Substitutions in a minibinder against RsmD

The target is the 16S rRNA (guanine(966)-N(2))-methyltransferase RsmD.

Target sequence: MLRIIAGKYRGRKIATGKHLTARPTMGVVREAIFNILSSRKPIYNLNVLDLFCGSGSFSFEALSRGAKHAFMVDSDYYNLQLPKKTAEDLDITNNITLVCCSADRLPRPISKCDIVFIDPPYNSGLVDSTLDGLALSGWLNDDALIILEIKKDEDFKYNKNFNVVLERTYGIAKIIVFVQQCD

Starting binder sequence: GAKLYFEERDGKTKITLIVRDSSTGKVKELFEAENYEDMKKFVEGIAENNPELLEEIKKAAEKYKKEGEEKYREITEEFLELLDEAIEKVNQ

Predicted structure:
């Protein structure tokens, strides 16, 4: 069962697919990410970009905590029906935009975003191309925080466009936080 | 309403479909495809989940075929064929 942890919609259900198995760390990782955000960047009235959004748990958590809008990206149109349903259930369809595309080939930006979540399938090999595409996409405000979740043993290449400012392991998951390189 | 756009980026033709909320003008859904397989998956997903959109998207594609750039006519016709097949299947 996937539920919003805090904020305006605390305790409300997030629609999931039939095959979703709850990992012990799913809620822990989401709470940890938002604790990191609260110490670094207020969420209130900010735009969120959620790459590989799936059920949209990070987006709905951000919206519950006061984010203005979530741009929810997934390459699978069937996956995007889950956040569509949750947004309808919460009556916040005006606070989301569903974007069906590959995360490494984002369309021209609808709006610039302040917080980016990147949660690709573990060991998918998609991290490098996603970071490259994001850097060139035009979707990032200058002070955007980029939050990547990968499996703790997963490698990805150094990306000259981003500086790591934090790295934490939670069970089998690793959270890496980037800012844009200012050169 | 639905509107169809084409863009040349990095030597590839991209097809963008934008669906806006008629009352607010805000973008509700955006779909982007770079190849036939992307177009096919998108149309199949719509047919299964939101079949009522198929006719609206067809209207947008027909409008582009009539009023849009000639260089995109062939890919627009391919998209229309996928839409027609999906609409027929839904109506069975």

All structures and outcomes described here are computed predictions, and none has been confirmed by experiment.

1. Problem: The starting design is the first baseline. What does D21T, in a binder loop, do to it? Solution: Predicted affinity falls sharply. Asp21 only grazes the target's Asn94, yet with threonine the binder cannot be placed reliably on the target. So faint a contact does not explain the loss.

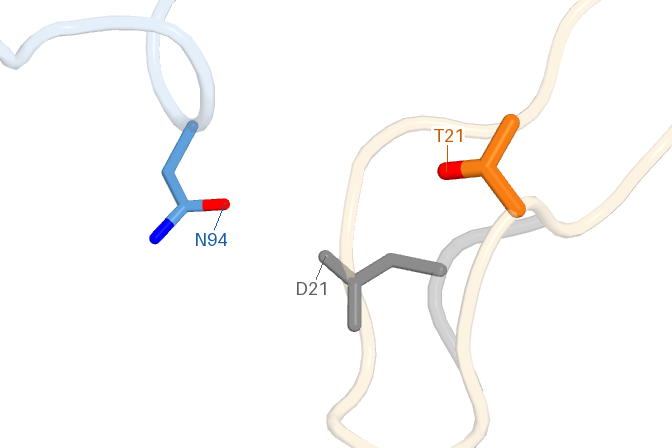
D21T laid onto the baseline's pose near target Asn94, with the old side chain gray, the new one orange and the target blue. Each close-up shows one of several predicted models, with close polar atoms joined by dashes; some don't hold up in repeat predictions, and the text doesn't count them.

2. Problem: How does L30Y, in the binder's third strand, compare with the baseline? Solution: It scores below it. Leu30 forms backbone hydrogen bonds with the target's Leu98 and Cys100 and rests against its Pro107 and Ile110. Tyrosine leaves the binding arrangement uncertain, perhaps because its rigid ring fits poorly beside the paired strands.

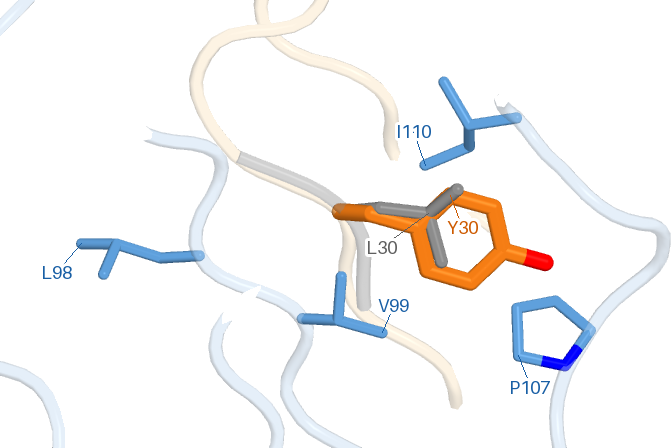
L30Y with target Leu98, Val99, Pro107 and Ile110.

3. Problem: What follows from R9I in the binder's first strand? Solution: The substitution is predicted to weaken binding. Arg9 lightly brushes the target's Leu106, Pro107 and Arg108, and the isoleucine variant has no dependable docking geometry. A long, polar side chain may suit this target loop better than a branched hydrocarbon.

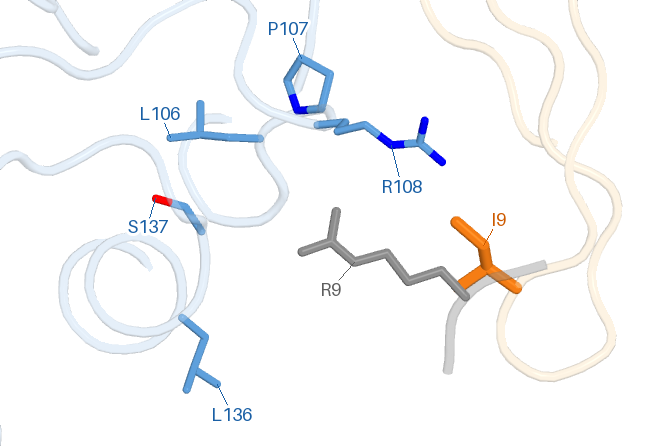
R9I with target Leu106, Pro107, Arg108, Leu136 and Ser137.

4. Problem: E29L removes a charge from the binder's third strand. What is the effect? Solution: Predicted affinity rises greatly, and this variant becomes the baseline. Glu29 forms a salt bridge with target Lys84 and lies against target Leu98. Leucine gives up the bridge but touches both Leu98 and Tyr77 of the target. Elsewhere, binder Leu30 gains contact with target Val99, while binder Asn50 loses hydrogen bonds to target Gln81 and Lys84. Covering the hydrophobic patch appears to outweigh the polar losses.

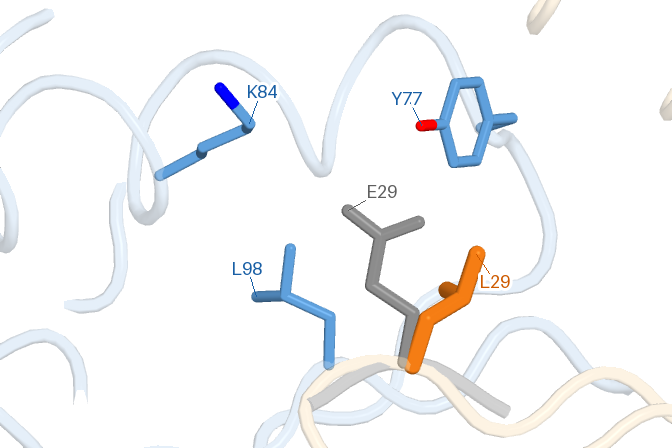
E29L with target Tyr77, Lys84 and Leu98.

5. Problem: With Leu29 in the binder, how does the adjacent substitution L30M fare? Solution: The variant is predicted to bind more weakly. Methionine keeps leucine's backbone bonds and packing partners and also reaches the target's Thr97 and Trp139. These contacts do not account for the decline, though ordering a more flexible side chain may offset the extra reach.

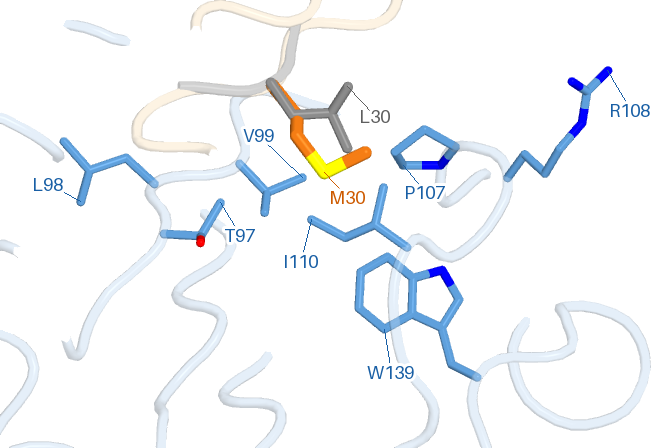
L30M with target Thr97, Val99, Pro107, Ile110 and Trp139.

6. Problem: What happens when L29N puts an amide in the binder's third strand? Solution: It is predicted to destabilize the complex severely. Leu29 sits against the target's Tyr77 and Leu98, whereas the asparagine variant finds no convincing placement. A small polar group probably covers that hydrophobic surface poorly.

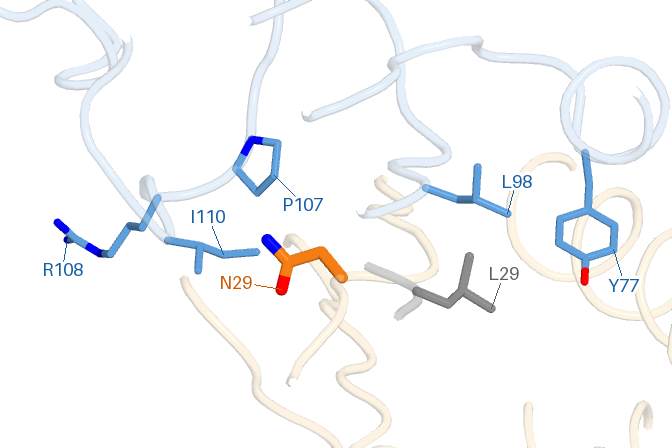
L29N laid onto the baseline's pose, with target residues including Tyr77 and Leu98.

7. Problem: A variant combines F31L in the binder's third strand with N49I in its first helix. Where does it rank? Solution: It scores far below the baseline. Leu31 retains the phenylalanine's contact with target Cys100 and adds target Tyr77, while Ile49 meets target Tyr78 and Gln81 as the asparagine does. The contacts offer no clear cause, and neither substitution can be blamed alone.

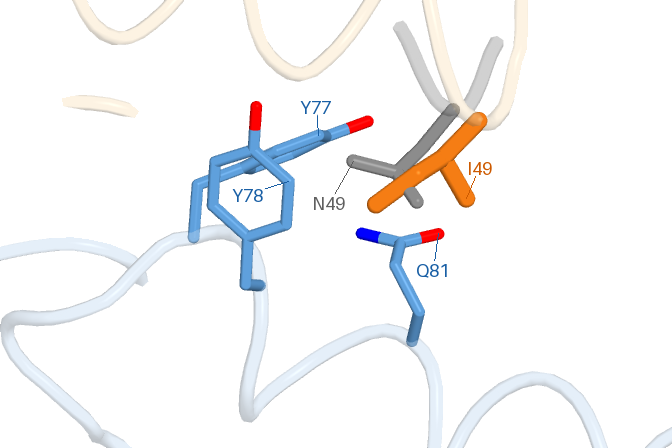
N49I with target Tyr77, Tyr78 and Gln81.

8. Problem: How does the binder respond to K28I in its third strand? Solution: Predicted affinity falls steeply. Lysine and isoleucine make the same backbone hydrogen bond to target Leu98, so the contacts leave this unexplained. One possibility is that the side chain faces solvent, where a charge is more favorable.

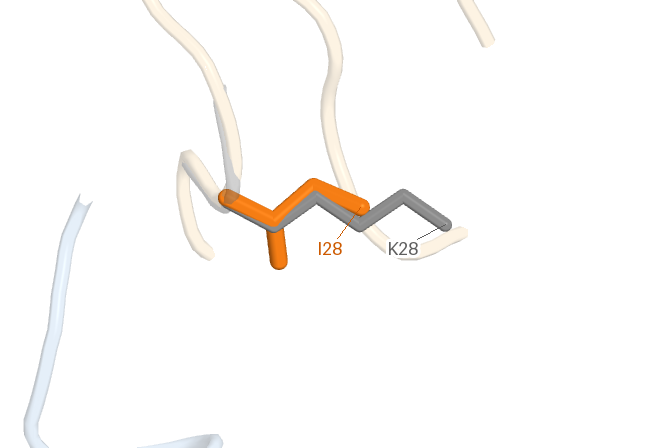
K28I, with no target residue near enough to be drawn.

9. Problem: What does the third-strand substitution L30Y do now that the binder carries Leu29? Solution: It is predicted to weaken binding greatly. Baseline Leu30 pairs with the target strand and nestles among the target's Val99, Pro107 and Ile110. Tyrosine again yields no trustworthy complex, which suggests that a bulky ring with a hydroxyl is a poor match in either background.

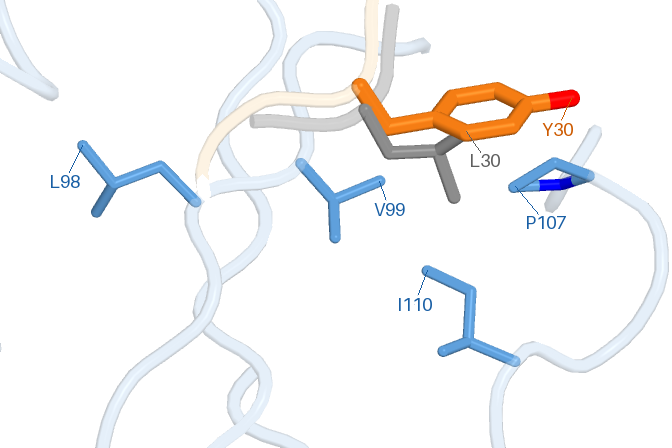
L30Y with target Leu98, Val99, Pro107 and Ile110.

10. Problem: What comes of pairing K14H, in the binder's second strand, with the loop substitution D21L? Solution: The pair scores far below the baseline. Binder Lys14 lies near the like charge of target Arg105, and binder Asp21 skims target Asn94. Histidine might be expected to ease the repulsion, but the variant cannot be docked with confidence. The effects are inseparable here, although D21T also fares badly on its own.

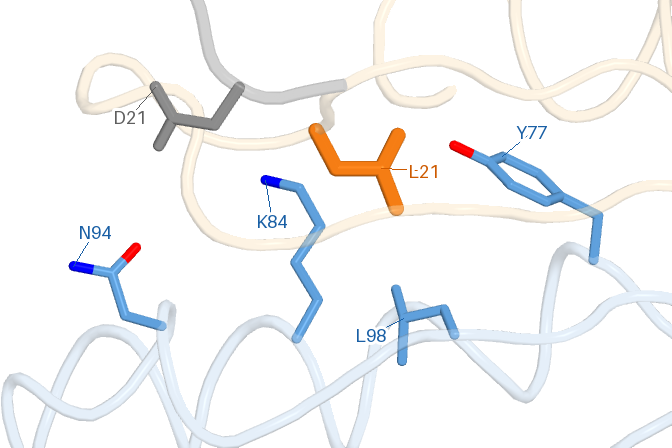
D21L laid onto the baseline's pose, with target Tyr77, Lys84, Asn94 and Leu98.

11. Problem: E34L exchanges an acid for a hydrophobic residue in a binder loop. What results? Solution: The variant is predicted to bind much more weakly. Glu34 both leans on target Arg105 and forms a salt bridge with it, and leucine keeps only the packing. The lost charge pairing is the likely cause, even though binder Lys14 no longer sits close to that arginine.

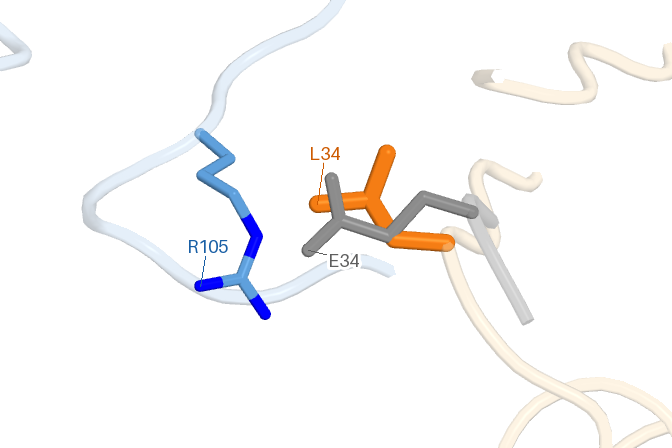
E34L with target Arg105.

12. Problem: D38E lengthens a side chain in the binder's first helix. How does it compare? Solution: It is predicted to strengthen binding and joins E29L in the baseline. Asp38 scarcely reaches target Arg105, whereas Glu38 forms a salt bridge with it. The extra methylene seems to bring the same negative charge within range.

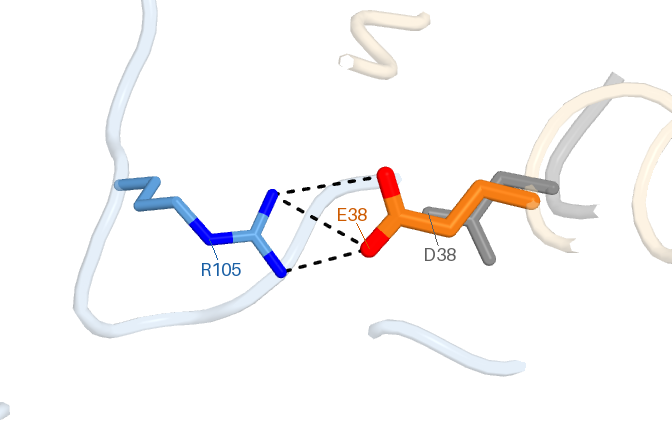
D38E with target Arg105.

13. Problem: What is the effect of L29K in the binder's third strand? Solution: Predicted affinity falls by a wide margin. Leucine's fit against the target's Tyr77 and Leu98 gives way to an ill-defined complex. Lysine would bring a charge onto that hydrophobic patch, near the target's own Lys84, which plausibly disfavors it.

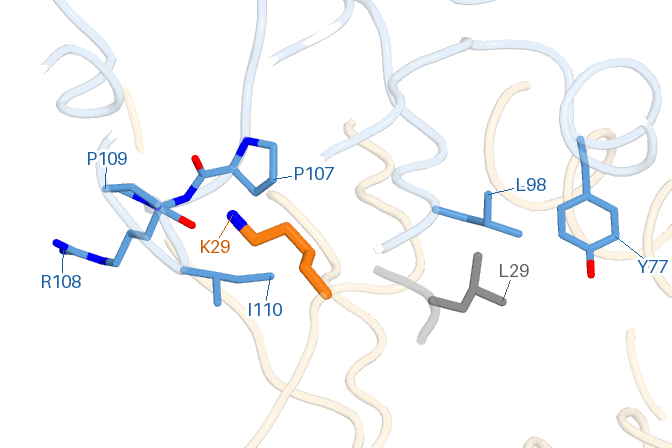
L29K laid onto the baseline's pose, with target residues including Tyr77 and Leu98.

14. Problem: How do E32G, in the binder's third strand, and N50D, in a loop, fare together? Solution: They are predicted to stabilize the complex, and both enter the baseline. Gly32 keeps the backbone hydrogen bond to target Cys100 but loses the glutamate's contact with target Pro107. In the preceding baseline, Asn50 hydrogen-bonds to target Tyr77 and, once more, Gln81. Asp50 keeps the bond and packing with Tyr77 and trades Gln81 for a salt bridge to target Lys84. In addition, binder Glu7 bonds to the backbone of target Arg108, binder Leu30 reaches target Trp139, binder Asn49 meets target Tyr77, and the charge of binder Lys14 no longer crowds target Arg105. The new bridge is an appealing explanation, but neither substitution is tested alone.

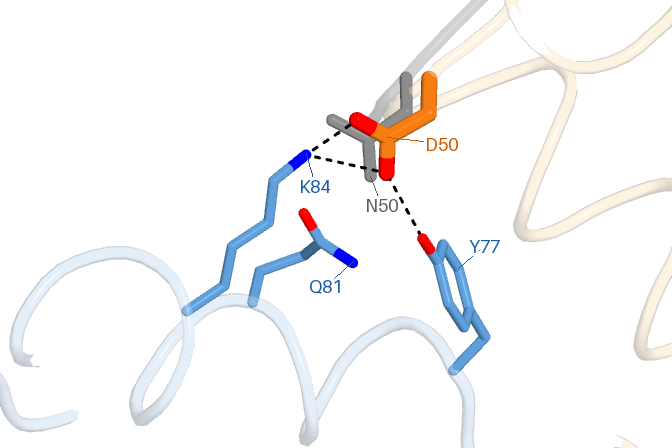
N50D with target Tyr77, Gln81 and Lys84.

15. Problem: On this baseline, what does L30M do in the binder's third strand? Solution: Predicted affinity is essentially unchanged, and leucine stays. Methionine preserves leucine's contacts and adds target Thr97. The binder's Lys14 and Thr16 now touch target Pro107, while its Glu7 loses the bond to the backbone of target Arg108. These gains and losses may roughly cancel.

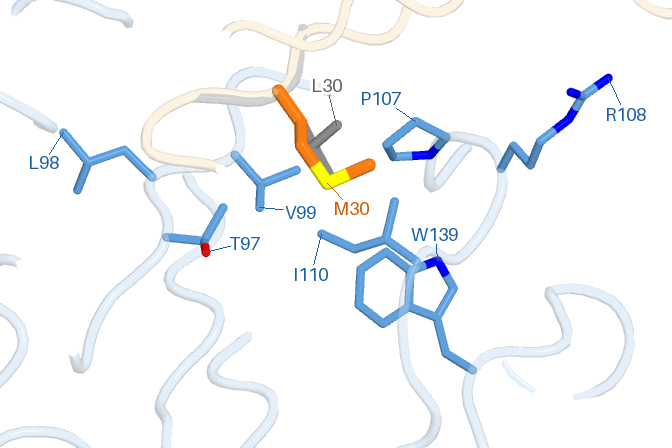
L30M with target Thr97, Val99, Pro107, Ile110 and Trp139.

16. Problem: Where does a variant with L29N in the binder's third strand and G45S in its first helix rank? Solution: It scores far below the baseline. Asn29 hydrogen-bonds to target Tyr77 but gives up leucine's packing against that ring and target Leu98. Gly45 hardly meets the target's Tyr77 and Tyr78, whereas Ser45 bonds to the Tyr78 backbone. Binder Lys14 and Thr16 gain contact with target Pro107, and Thr16 bonds to the backbone of target Arg108. However, binder Glu7 loses its salt bridge and hydrogen bond to that arginine, and binder Arg9 loses its bond to the backbone of target Leu106. Lost hydrophobic packing would fit the other results at position 29, though G45S may contribute.

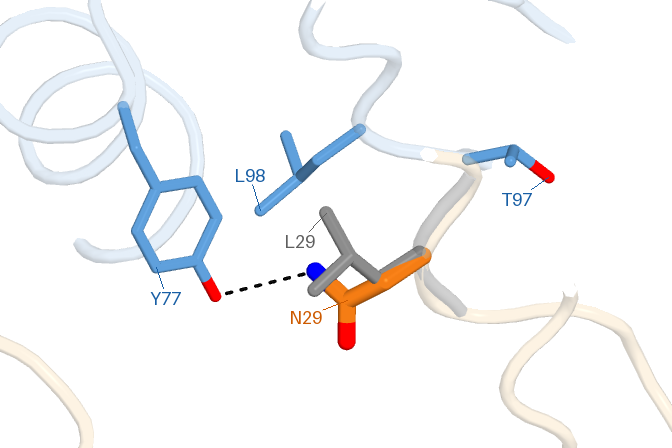
L29N with target Tyr77, Thr97 and Leu98.

The best design overall is variant 14, which carries E29L, E32G, D38E and N50D. Its interface is modelled with confidence, and it is predicted to bind far more tightly than the start.

Final sequence: GAKLYFEERDGKTKITLIVRDSSTGKVKLLFGAENYEEMKKFVEGIAENDPELLEEIKKAAEKYKKEGEEKYREITEEFLELLDEAIEKVNQ

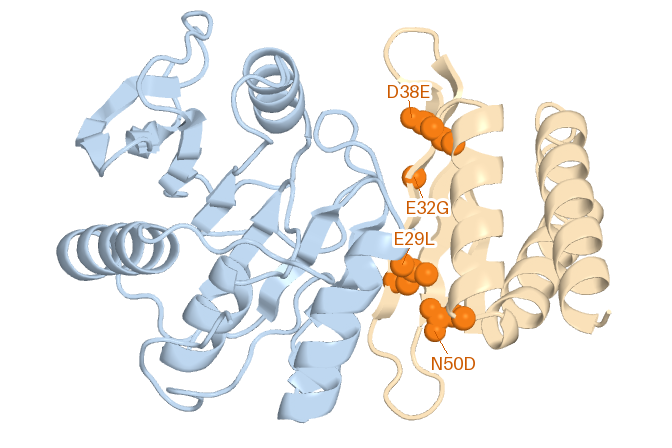
The whole final complex, with the target pale blue, the binder pale orange and side chains that differ from the start as orange spheres.

Against RsmD, the predictions favor a binder strand whose positions 28, 30 and 32 pair with the backbone of the target's Leu98 and Cys100. Binder position 29 does best with leucine covering target Tyr77 and Leu98, while glutamate, asparagine and lysine score far lower. Position 30 suits leucine against the target's Val99, Pro107, Ile110 and Trp139, with methionine at best equal and tyrosine disfavored. Alongside, the binder's Phe42, Ile46 and Asn49 surround target Tyr77.

Around this center, the predictions favor acids that reach the target's basic residues: binder Glu34 and Glu38 pair with Arg105, and the best design also sets Glu7 against Arg108 and Asp50, introduced together with Gly32, against Lys84. They argue against hydrophobic replacements for binder Arg9, Lys28 and Glu34, against threonine for Asp21, and against the pairs F31L with N49I and K14H with D21L, even though several of these side chains make little contact with the target.